Student: The target is a DUF1844 domain-containing protein from unclassified Candidatus Omnitrophota: MEEKKIPDIWDVNFINFINGLGLECLMALGKLENPVTKKKESDLRQARYVIDTLDMLREKTKGNLAEDEQKILDEMLVYLKMLFVEVNQEGKDTTND

The starting binder is a nanobody, numbered sequentially along its chain: QVQLVESGGGLVQAGGSLRLSCAASGSLWVINIMGWYRQAPGKQRELVAAIYSPRKPEYADSVKGRFTISRDNAKNTVYLQMNSLKPGDTAVYYCNLERYGIDDEEDYWGQGTQVTVSS

In silico complex, binder last:
């Protein structure tokens, strides 16, 4: 093939993959607008599912990540779990009114 | 902090192509979105393309099929391949990085690169 389409420089790699999951979780927590609907909507069950998926990936990859990969995954889980608690708490406060 | 350096803009005839690049420097947060926006004279800045999903970028309707966004994570660089350019694509194109982390949510913009499409 004389002219190859310029490949998407979107390479499959671990950091890119978990960044996508992080973005999905932020959308499910209502912190990020859905780019298709242009709306912020929360779905805490979906957010929990994504967090559990990241926890599972951390277990399955134990001992096999580069230091920066491990650090990013650990920090992502801390951040998302903290945000989940905050969003869940906000929902309870508004329903008590 | 994060600095965004854009390149690749210029003057091109309708039907032509340009490739924009944006290199991000500095520490990136755990979760981030890189993308391209544009602003034509007298108009509001609008989204052109962004990478929100690991499998499929999002595009403005006006550029679908003509523009392709891609990202090289090893170089922290995002690209916008612009084909079949039209005079209506004339604008300043801005690279954008949104990052999310424990300390704060931050939004970074490049200085912009001019794209001019002549008839």
């Amino acid at each position: 093939m004389e002219e190859k389409k310029i490949p998407d420089i979107w390479d499959v790699n671990f950091i890119n993959f978990i960044n996508g999951l992080g973005l999905e979780c932020l959308m499910a927590l209502g912190k990020l607008e859905n780019p298709v609907t242009k709306k912020k909507e929360s779905d805490l069950r979906q957010a929990r599912y994504v967090i559990d998926t990241l926890d599972m990936l951390r277990e399955k990859t134990k001992g096999n990540l580069a230091e920066d990969e491990q650090k990013i995954l650990d920090e992502m889980l801390v951040y998302l779990k903290m945000l989940f608690v905050e969003v869940n708490q906000e929902g309870k406060d508004t329903t008590n009114d | 902090q994060v600095q965004l350096v854009e390149s690749g803009g210029g003057l091109v005839q309708a039907g032509g192509s340009l490739r924009l690049s944006c290199a991000a420097s500095g520490s990136l947060w755990v979760i981030n979105i890189m993308g391209w926006y544009r602003q034509a004279p007298g108009k509001q800045r609008e989204l052109v393309a962004a990478i929100y999903s690991p499998r499929k970028p999002e595009y403005a309707d006006s550029v679908k099929g003509r523009f392709t966004i891609s990202r090289d994570n090893a170089k922290n660089t995002v690209y916008l391949q612009m084909n079949s350019l039209k005079p209506g694509d004339t604008a300043v194109y801005y690279c954008n990085l949104e990052r999310y982390g424990i300390d704060d949510e931050e939004d970074y913009w490049g200085q912009g690169t001019q794209v001019t499409v002549s008839s």

Tutor: All the structures and effects on binding discussed here are computed predictions, not laboratory measurements.

Student: The first trial gives the binder arginine in place of Gly101 and serine in place of Ile102. Does that tend to improve or spoil binding?

Tutor: It is predicted to spoil it badly. In the starting CDR3 loop, Ile102 rests against target Tyr79, which Gly101 only grazes. The variant has no reliable placement on the target. Serine may be too small and polar to cover that ring, though either swap could be responsible.

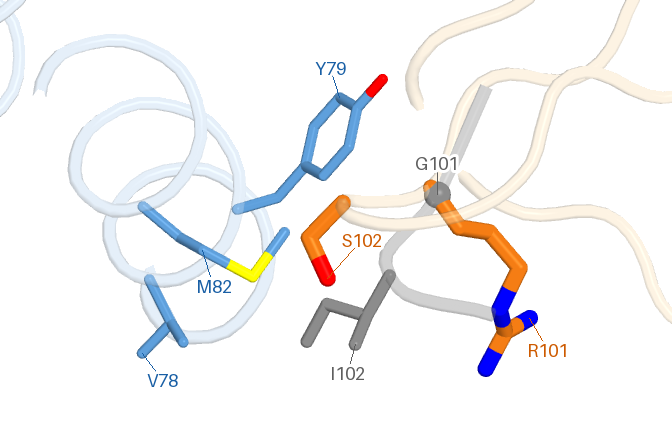
Arginine at 101 and serine at 102 are overlaid on the earlier pose near target Val78, Tyr79 and Met82, with old side chains gray, new ones orange and target residues blue. These views use one predicted model apiece and draw its polar contacts as dashes; the description keeps to bonds found in a majority of the models.

Student: Is leucine in place of Tyr52, with alanine in place of Pro54, beneficial, detrimental or neutral?

Tutor: Detrimental, by prediction. In CDR2, Tyr52 lies against target Met27 and Pro35, while Pro54 brushes target Asn16. The new contacts are uncertain, but losing either a broad ring or proline's stiffness could unsettle the loop.

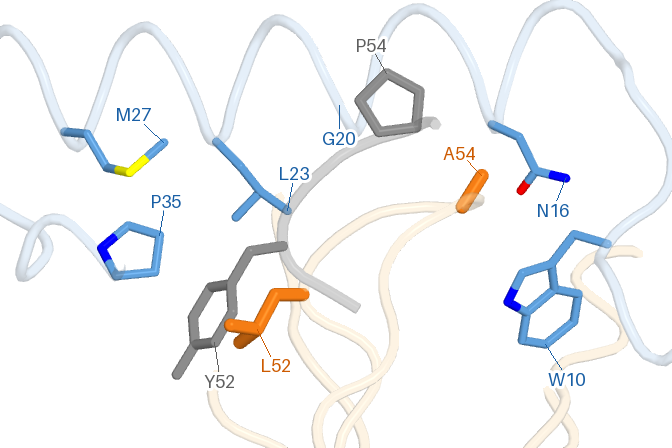
Leucine at 52 and alanine at 54 appear with target Asn16, Met27 and Pro35.

Student: With tyrosine in place of Trp29 and leucine in place of Lys56, how would the binder fare against the incumbent, the best design so far?

Tutor: Likely on par. Neither position 29 in CDR1 nor 56 in CDR2 holds a steady contact before or after, which may explain the tolerance. The starting design stays.

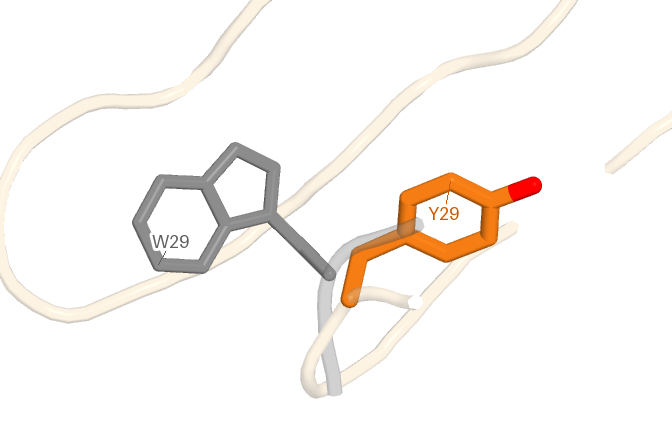
Tyrosine replaces Trp29, with no target residue near enough to draw.

Student: Does arginine in place of Gly101, alone, improve or spoil binding?

Tutor: It is expected to spoil it. Glycine's light touch on target Tyr79 gives way to an uncertain pose, so this design may accommodate a long, charged side chain poorly here. The drop is smaller than in the first trial, suggesting that serine at 102 adds harm of its own.

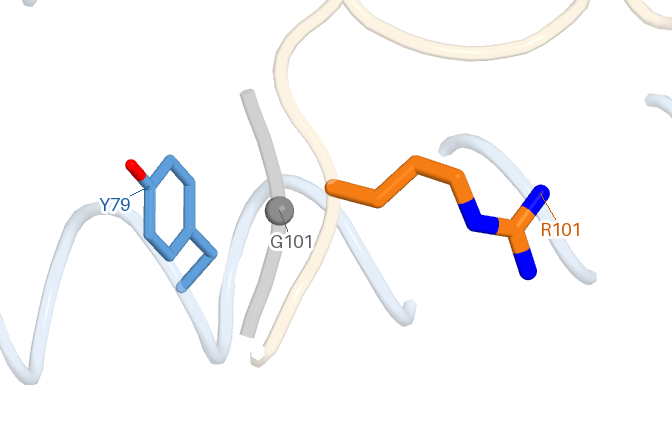
Arginine replaces Gly101 near target Tyr79.

Student: Which label suits proline in place of Glu98 with glutamine in place of Glu105?

Tutor: Detrimental, as modelled. In CDR3, Glu98 has no steady partner and Glu105 only skims target Tyr79. Those contacts explain little, and the variant cannot be placed reliably. Proline might distort the base of the loop.

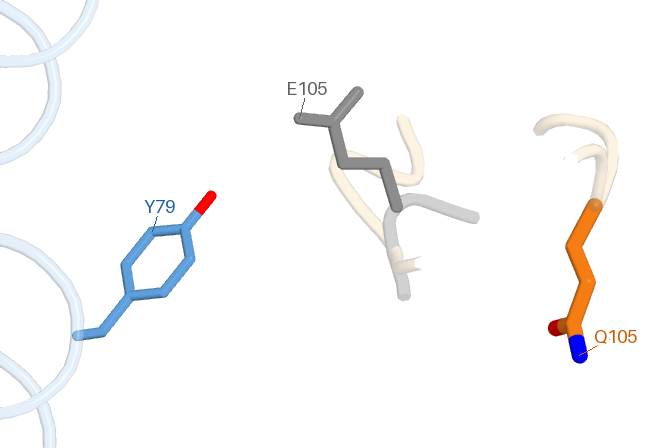
Glutamine at 105 is overlaid on the earlier pose near target Tyr79.

Student: How would serine in place of Ile31 and lysine in place of Tyr100 fare?

Tutor: Likely far worse than the incumbent. Ile31 in CDR1 nestles among target Gly22, Leu23, Leu26, Met76 and Tyr79, a largely hydrophobic patch on the helices. Tyr100 in CDR3 covers target Leu26, Leu32 and Tyr79. No dependable pose remains, plausibly because polar replacements cover this greasy surface poorly.

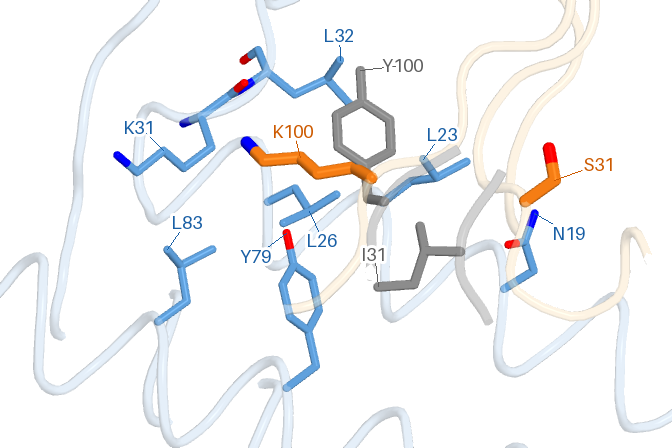
Serine at 31 and lysine at 100 are overlaid on the earlier pose near target Leu23, Leu26 and Tyr79.

Student: Does asparagine in place of Ile31, with tryptophan in place of Asn32, help or hurt?

Tutor: It hurts predicted binding greatly. The incumbent has Ile31 in the hydrophobic patch and a backbone hydrogen bond between its Asn32 and target Asn19. The variant's contacts are unresolved. An amide may be too polar at 31, or tryptophan may crowd the loop.

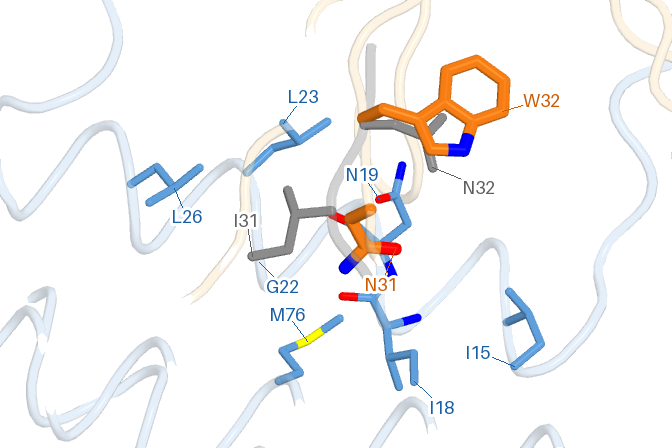
Asparagine at 31 and tryptophan at 32 are overlaid on the earlier pose near target Asn19, Leu23 and Met76.

Student: How would you label arginine in place of Tyr100 with serine in place of Ile102?

Tutor: Detrimental, in the prediction. Both original side chains lean on target Tyr79, and the variant finds no convincing pose. Less nonpolar cover around that ring is a reasonable explanation.

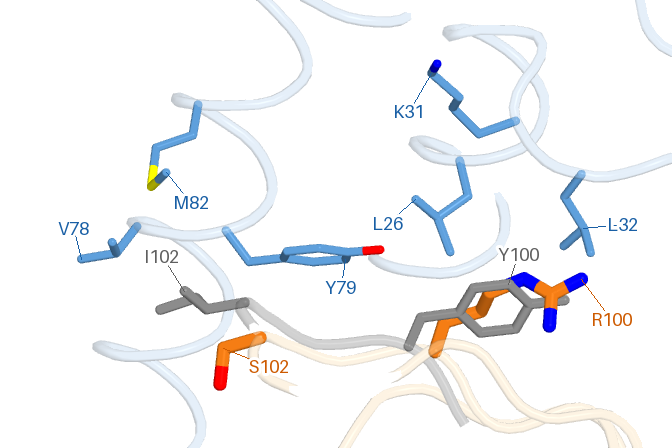
Arginine at 100 and serine at 102 appear with target Leu26, Leu32 and Tyr79.

Student: Were the binder to carry leucine in place of both Ile33 and Lys56, how would it fare?

Tutor: Likely better, and it becomes the incumbent. Leu33 in CDR1 meets target Leu23 and Leu32, as isoleucine does, while position 56 still lacks a steady partner. Binder Tyr52 gains contact with target Leu32, and binder Pro54 with target Asn16. Leucine's different branching at 33 may let CDR2 settle closer, though that swap is not isolated.

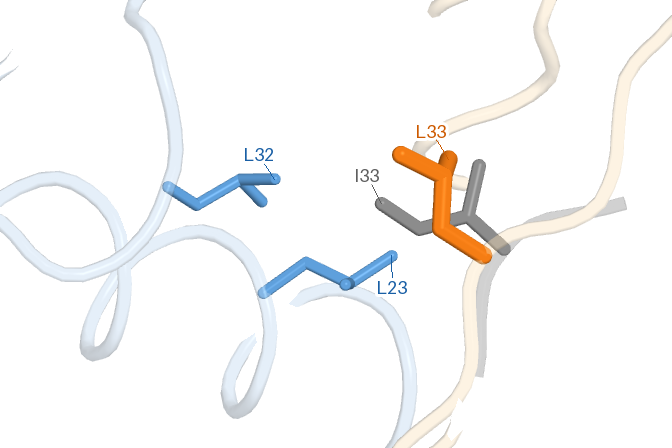
Leucine replaces Ile33 beside target Leu23 and Leu32.

Student: Do leucine in place of Ile51 and valine in place of Tyr100 improve or spoil that design?

Tutor: They are predicted to spoil it severely. Ile51 in CDR2 makes no lasting contact, whereas Tyr100 spans target Leu26 and Tyr79. Valine may be too short to do that, but there is no trustworthy pose to show it.

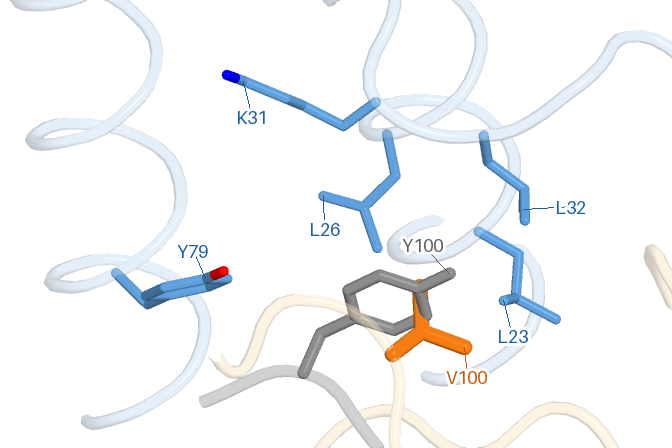
Valine replaces Tyr100 near target Leu26, Leu32 and Tyr79.

Student: Choose a label for glutamine in place of Tyr100 with leucine in place of Ile102.

Tutor: Strongly detrimental, as computed. The incumbent sets Tyr100 against target Leu26 and Tyr79, and Ile102 against target Val78 and Tyr79. The variant's position is unclear. Since leucine stays hydrophobic, the missing ring is the likelier cause, although shape at 102 could matter too.

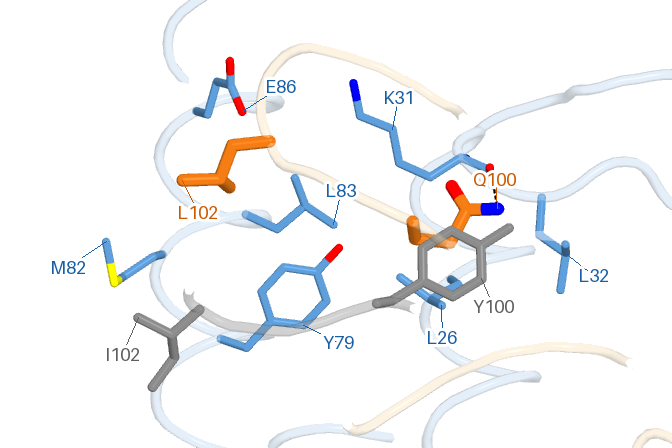
Glutamine at 100 and leucine at 102 appear with target Leu26, Tyr79 and Met82.

Student: How would glycine in place of Val30 and arginine in place of Glu98 compare with the incumbent?

Tutor: Likely better, and both carry forward. Val30 in CDR1 presses on target Glu75 and Met76, while glycine just grazes target Asn19 and Met76. Position 98 goes from brushing target Leu32 to no steady contact. Binder Tyr100 gains target Lys31, but binder Tyr52 and Pro54 lose target Met27 and Asn16, respectively. These contacts do not readily explain the gain.

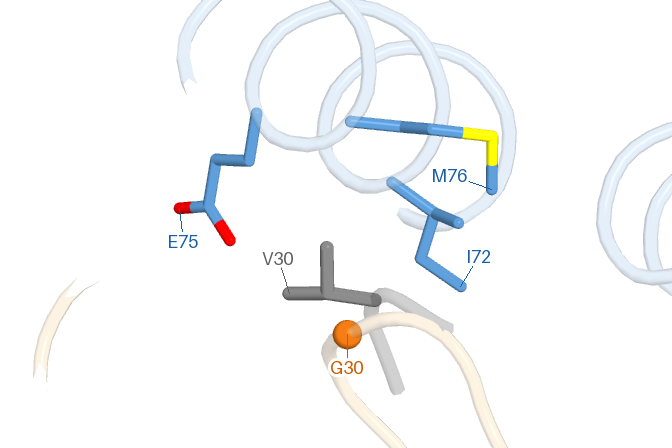
Glycine replaces Val30 near target Ile72, Glu75 and Met76.

Student: Does valine in place of Ile31, with arginine in place of Gly101, tend to improve binding?

Tutor: It tends to spoil it in the prediction. Valine, one carbon smaller, stays in the hydrophobic patch but no longer reaches target Tyr79 and Leu80. Arg101, like glycine, hardly meets target Tyr79. A less well filled patch may outweigh the contacts gained by binder Tyr52 with target Met27 and binder Ile102 with target Met82.

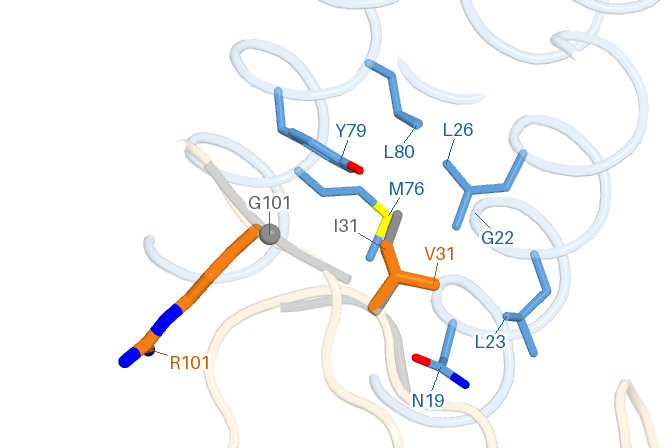
Valine at 31 and arginine at 101 appear with target Leu26, Tyr79 and Leu80.

Student: Is valine in place of Ile31, with tyrosine in place of Glu105, beneficial, detrimental or neutral?

Tutor: Predicted to be detrimental. Valine again misses target Leu80. Glu105 has a salt bridge to target Lys31, whereas tyrosine finds no stable partner. Binder Tyr100 also loses target Lys31 and Tyr79. Gains elsewhere, including a backbone hydrogen bond between binder Gly101 and target Tyr79, apparently do not compensate.

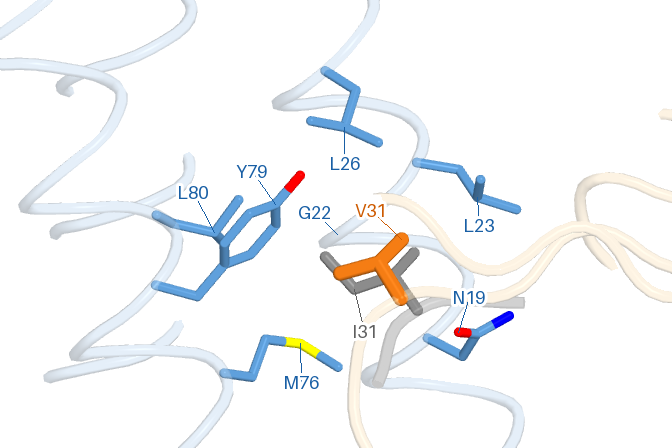
Valine replaces Ile31 among target Leu23, Met76, Tyr79 and Leu80.

Student: How would the binder fare with tyrosine in place of Trp29 and arginine in place of Gly101?

Tutor: Likely better, so both join the incumbent. Trp29 by now lies against target Lys71 and Ile72, and tyrosine keeps those contacts. Arg101 trades glycine's faint touch on target Tyr79 for a salt bridge with target Glu75. Binder Asn73 and Ile102 gain target Asp11 and Met82, respectively, while binder Tyr100 loses target Leu32. The charge pair may help, but the earlier Arg101 variants do not show it, so it seems to depend on the surrounding residues.

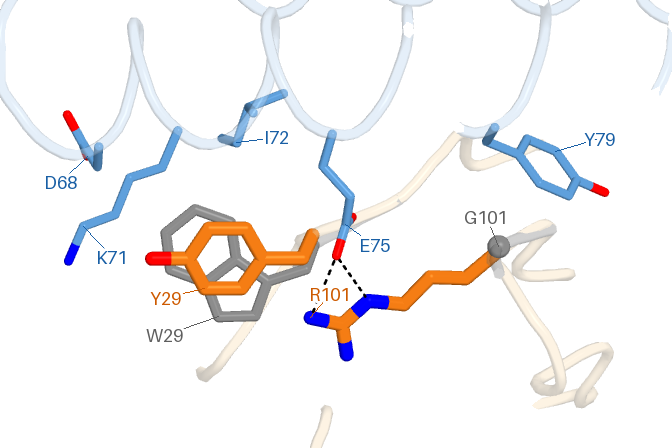
Tyrosine at 29 and arginine at 101 appear with target Lys71, Ile72 and Glu75.

Student: Does valine in place of Tyr100, alone, improve or spoil binding?

Tutor: It sharply spoils modelled binding. Tyrosine contacts target Leu26, Lys31 and Tyr79, and valine leaves no credible pose. This isolates position 100 and suggests that a hydrophobic side chain is not enough without the ring's reach and breadth.

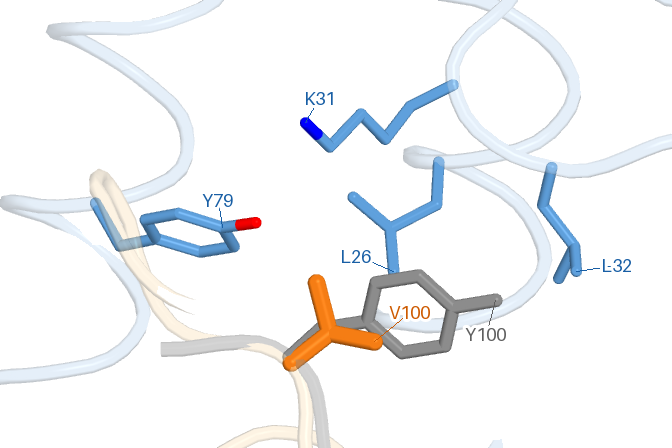
Valine at 100 is overlaid on the earlier pose near target Leu26, Lys31 and Tyr79.

Student: What label fits lysine in place of Tyr100 with asparagine in place of Arg101?

Tutor: Strongly detrimental, by prediction. Lysine still reaches target Leu26 and Tyr79 but loses target Lys31, whose like charge may repel it. Asn101 gives up the bridge to target Glu75 and merely skims target Tyr79. Binder Glu105 loses its salt bridge too, and binder Tyr29 leaves target Lys71 and Ile72.

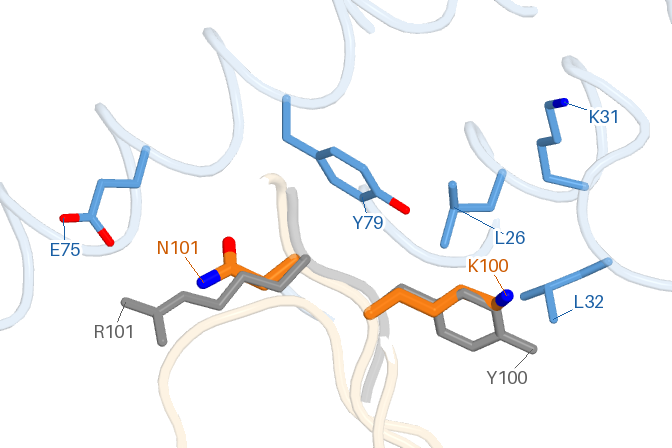
Lysine at 100 and asparagine at 101 appear with target Leu26, Lys31, Glu75 and Tyr79.

Student: Were the binder to carry leucine in place of Pro57, how would it fare?

Tutor: Likely better than the incumbent, and the swap is kept. Neither residue at this CDR2 position touches the target steadily, so contacts offer no explanation. Removing proline might let the backbone relax.

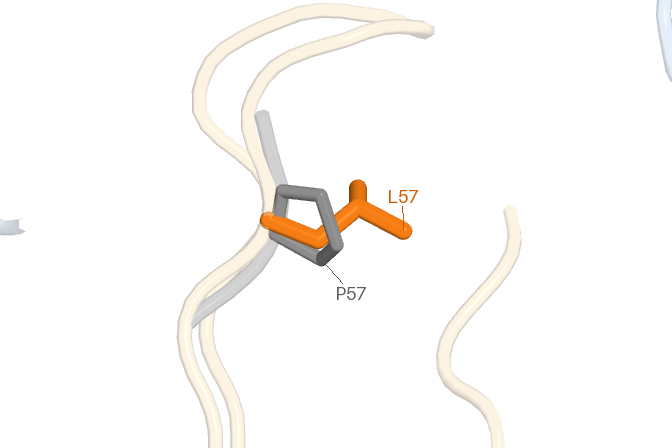
Leucine replaces Pro57, with no target residue near enough to draw.

Student: Which design is best overall?

Tutor: The one carrying Tyr29, Gly30, Leu33, Leu56, Leu57, Arg98 and Arg101. It is predicted to be far better than the start, with a confidently modelled interface: QVQLVESGGGLVQAGGSLRLSCAASGSLYGINLMGWYRQAPGKQRELVAAIYSPRLLEYADSVKGRFTISRDNAKNTVYLQMNSLKPGDTAVYYCNLRRYRIDDEEDYWGQGTQVTVSS

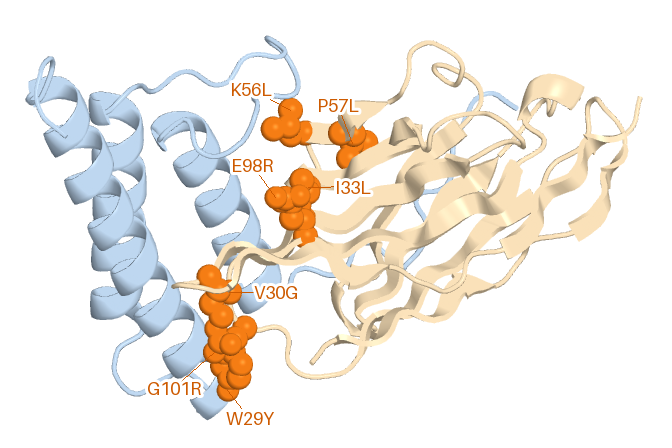
The whole complex shows the target in pale blue and the binder in pale orange, with side chains that differ from the start as orange spheres.

Student: What does this target want from a binder?

Tutor: The predictions favor a hydrophobic core. Binder Ile31 fills the patch around target Leu23, Leu26, Met76, Tyr79 and Leu80, while binder Tyr100 and Ile102 flank target Tyr79. Binder Leu33, Tyr52 and, in the final complex, Leu56 extend that cover across target Leu23, Met27, Leu32 and Pro35.

Around the core, they favor complementary polar groups. Binder Arg101, Glu105 and Glu58 pair with target Glu75, Lys31 and Lys38, respectively. Hydrogen bonds join binder Tyr29 to target Asp68, binder Arg71 and Asn73 to target Asn16, and the CDR1 backbone to target Asn19 and Glu75, though their individual worth is untested.

In the binder, the predictions argue most directly against losing the ring at 100. Paired swaps also caution against smaller or polar residues at 31 and serine at 102. Arginine at 101 is favored only where it can reach its acidic partner.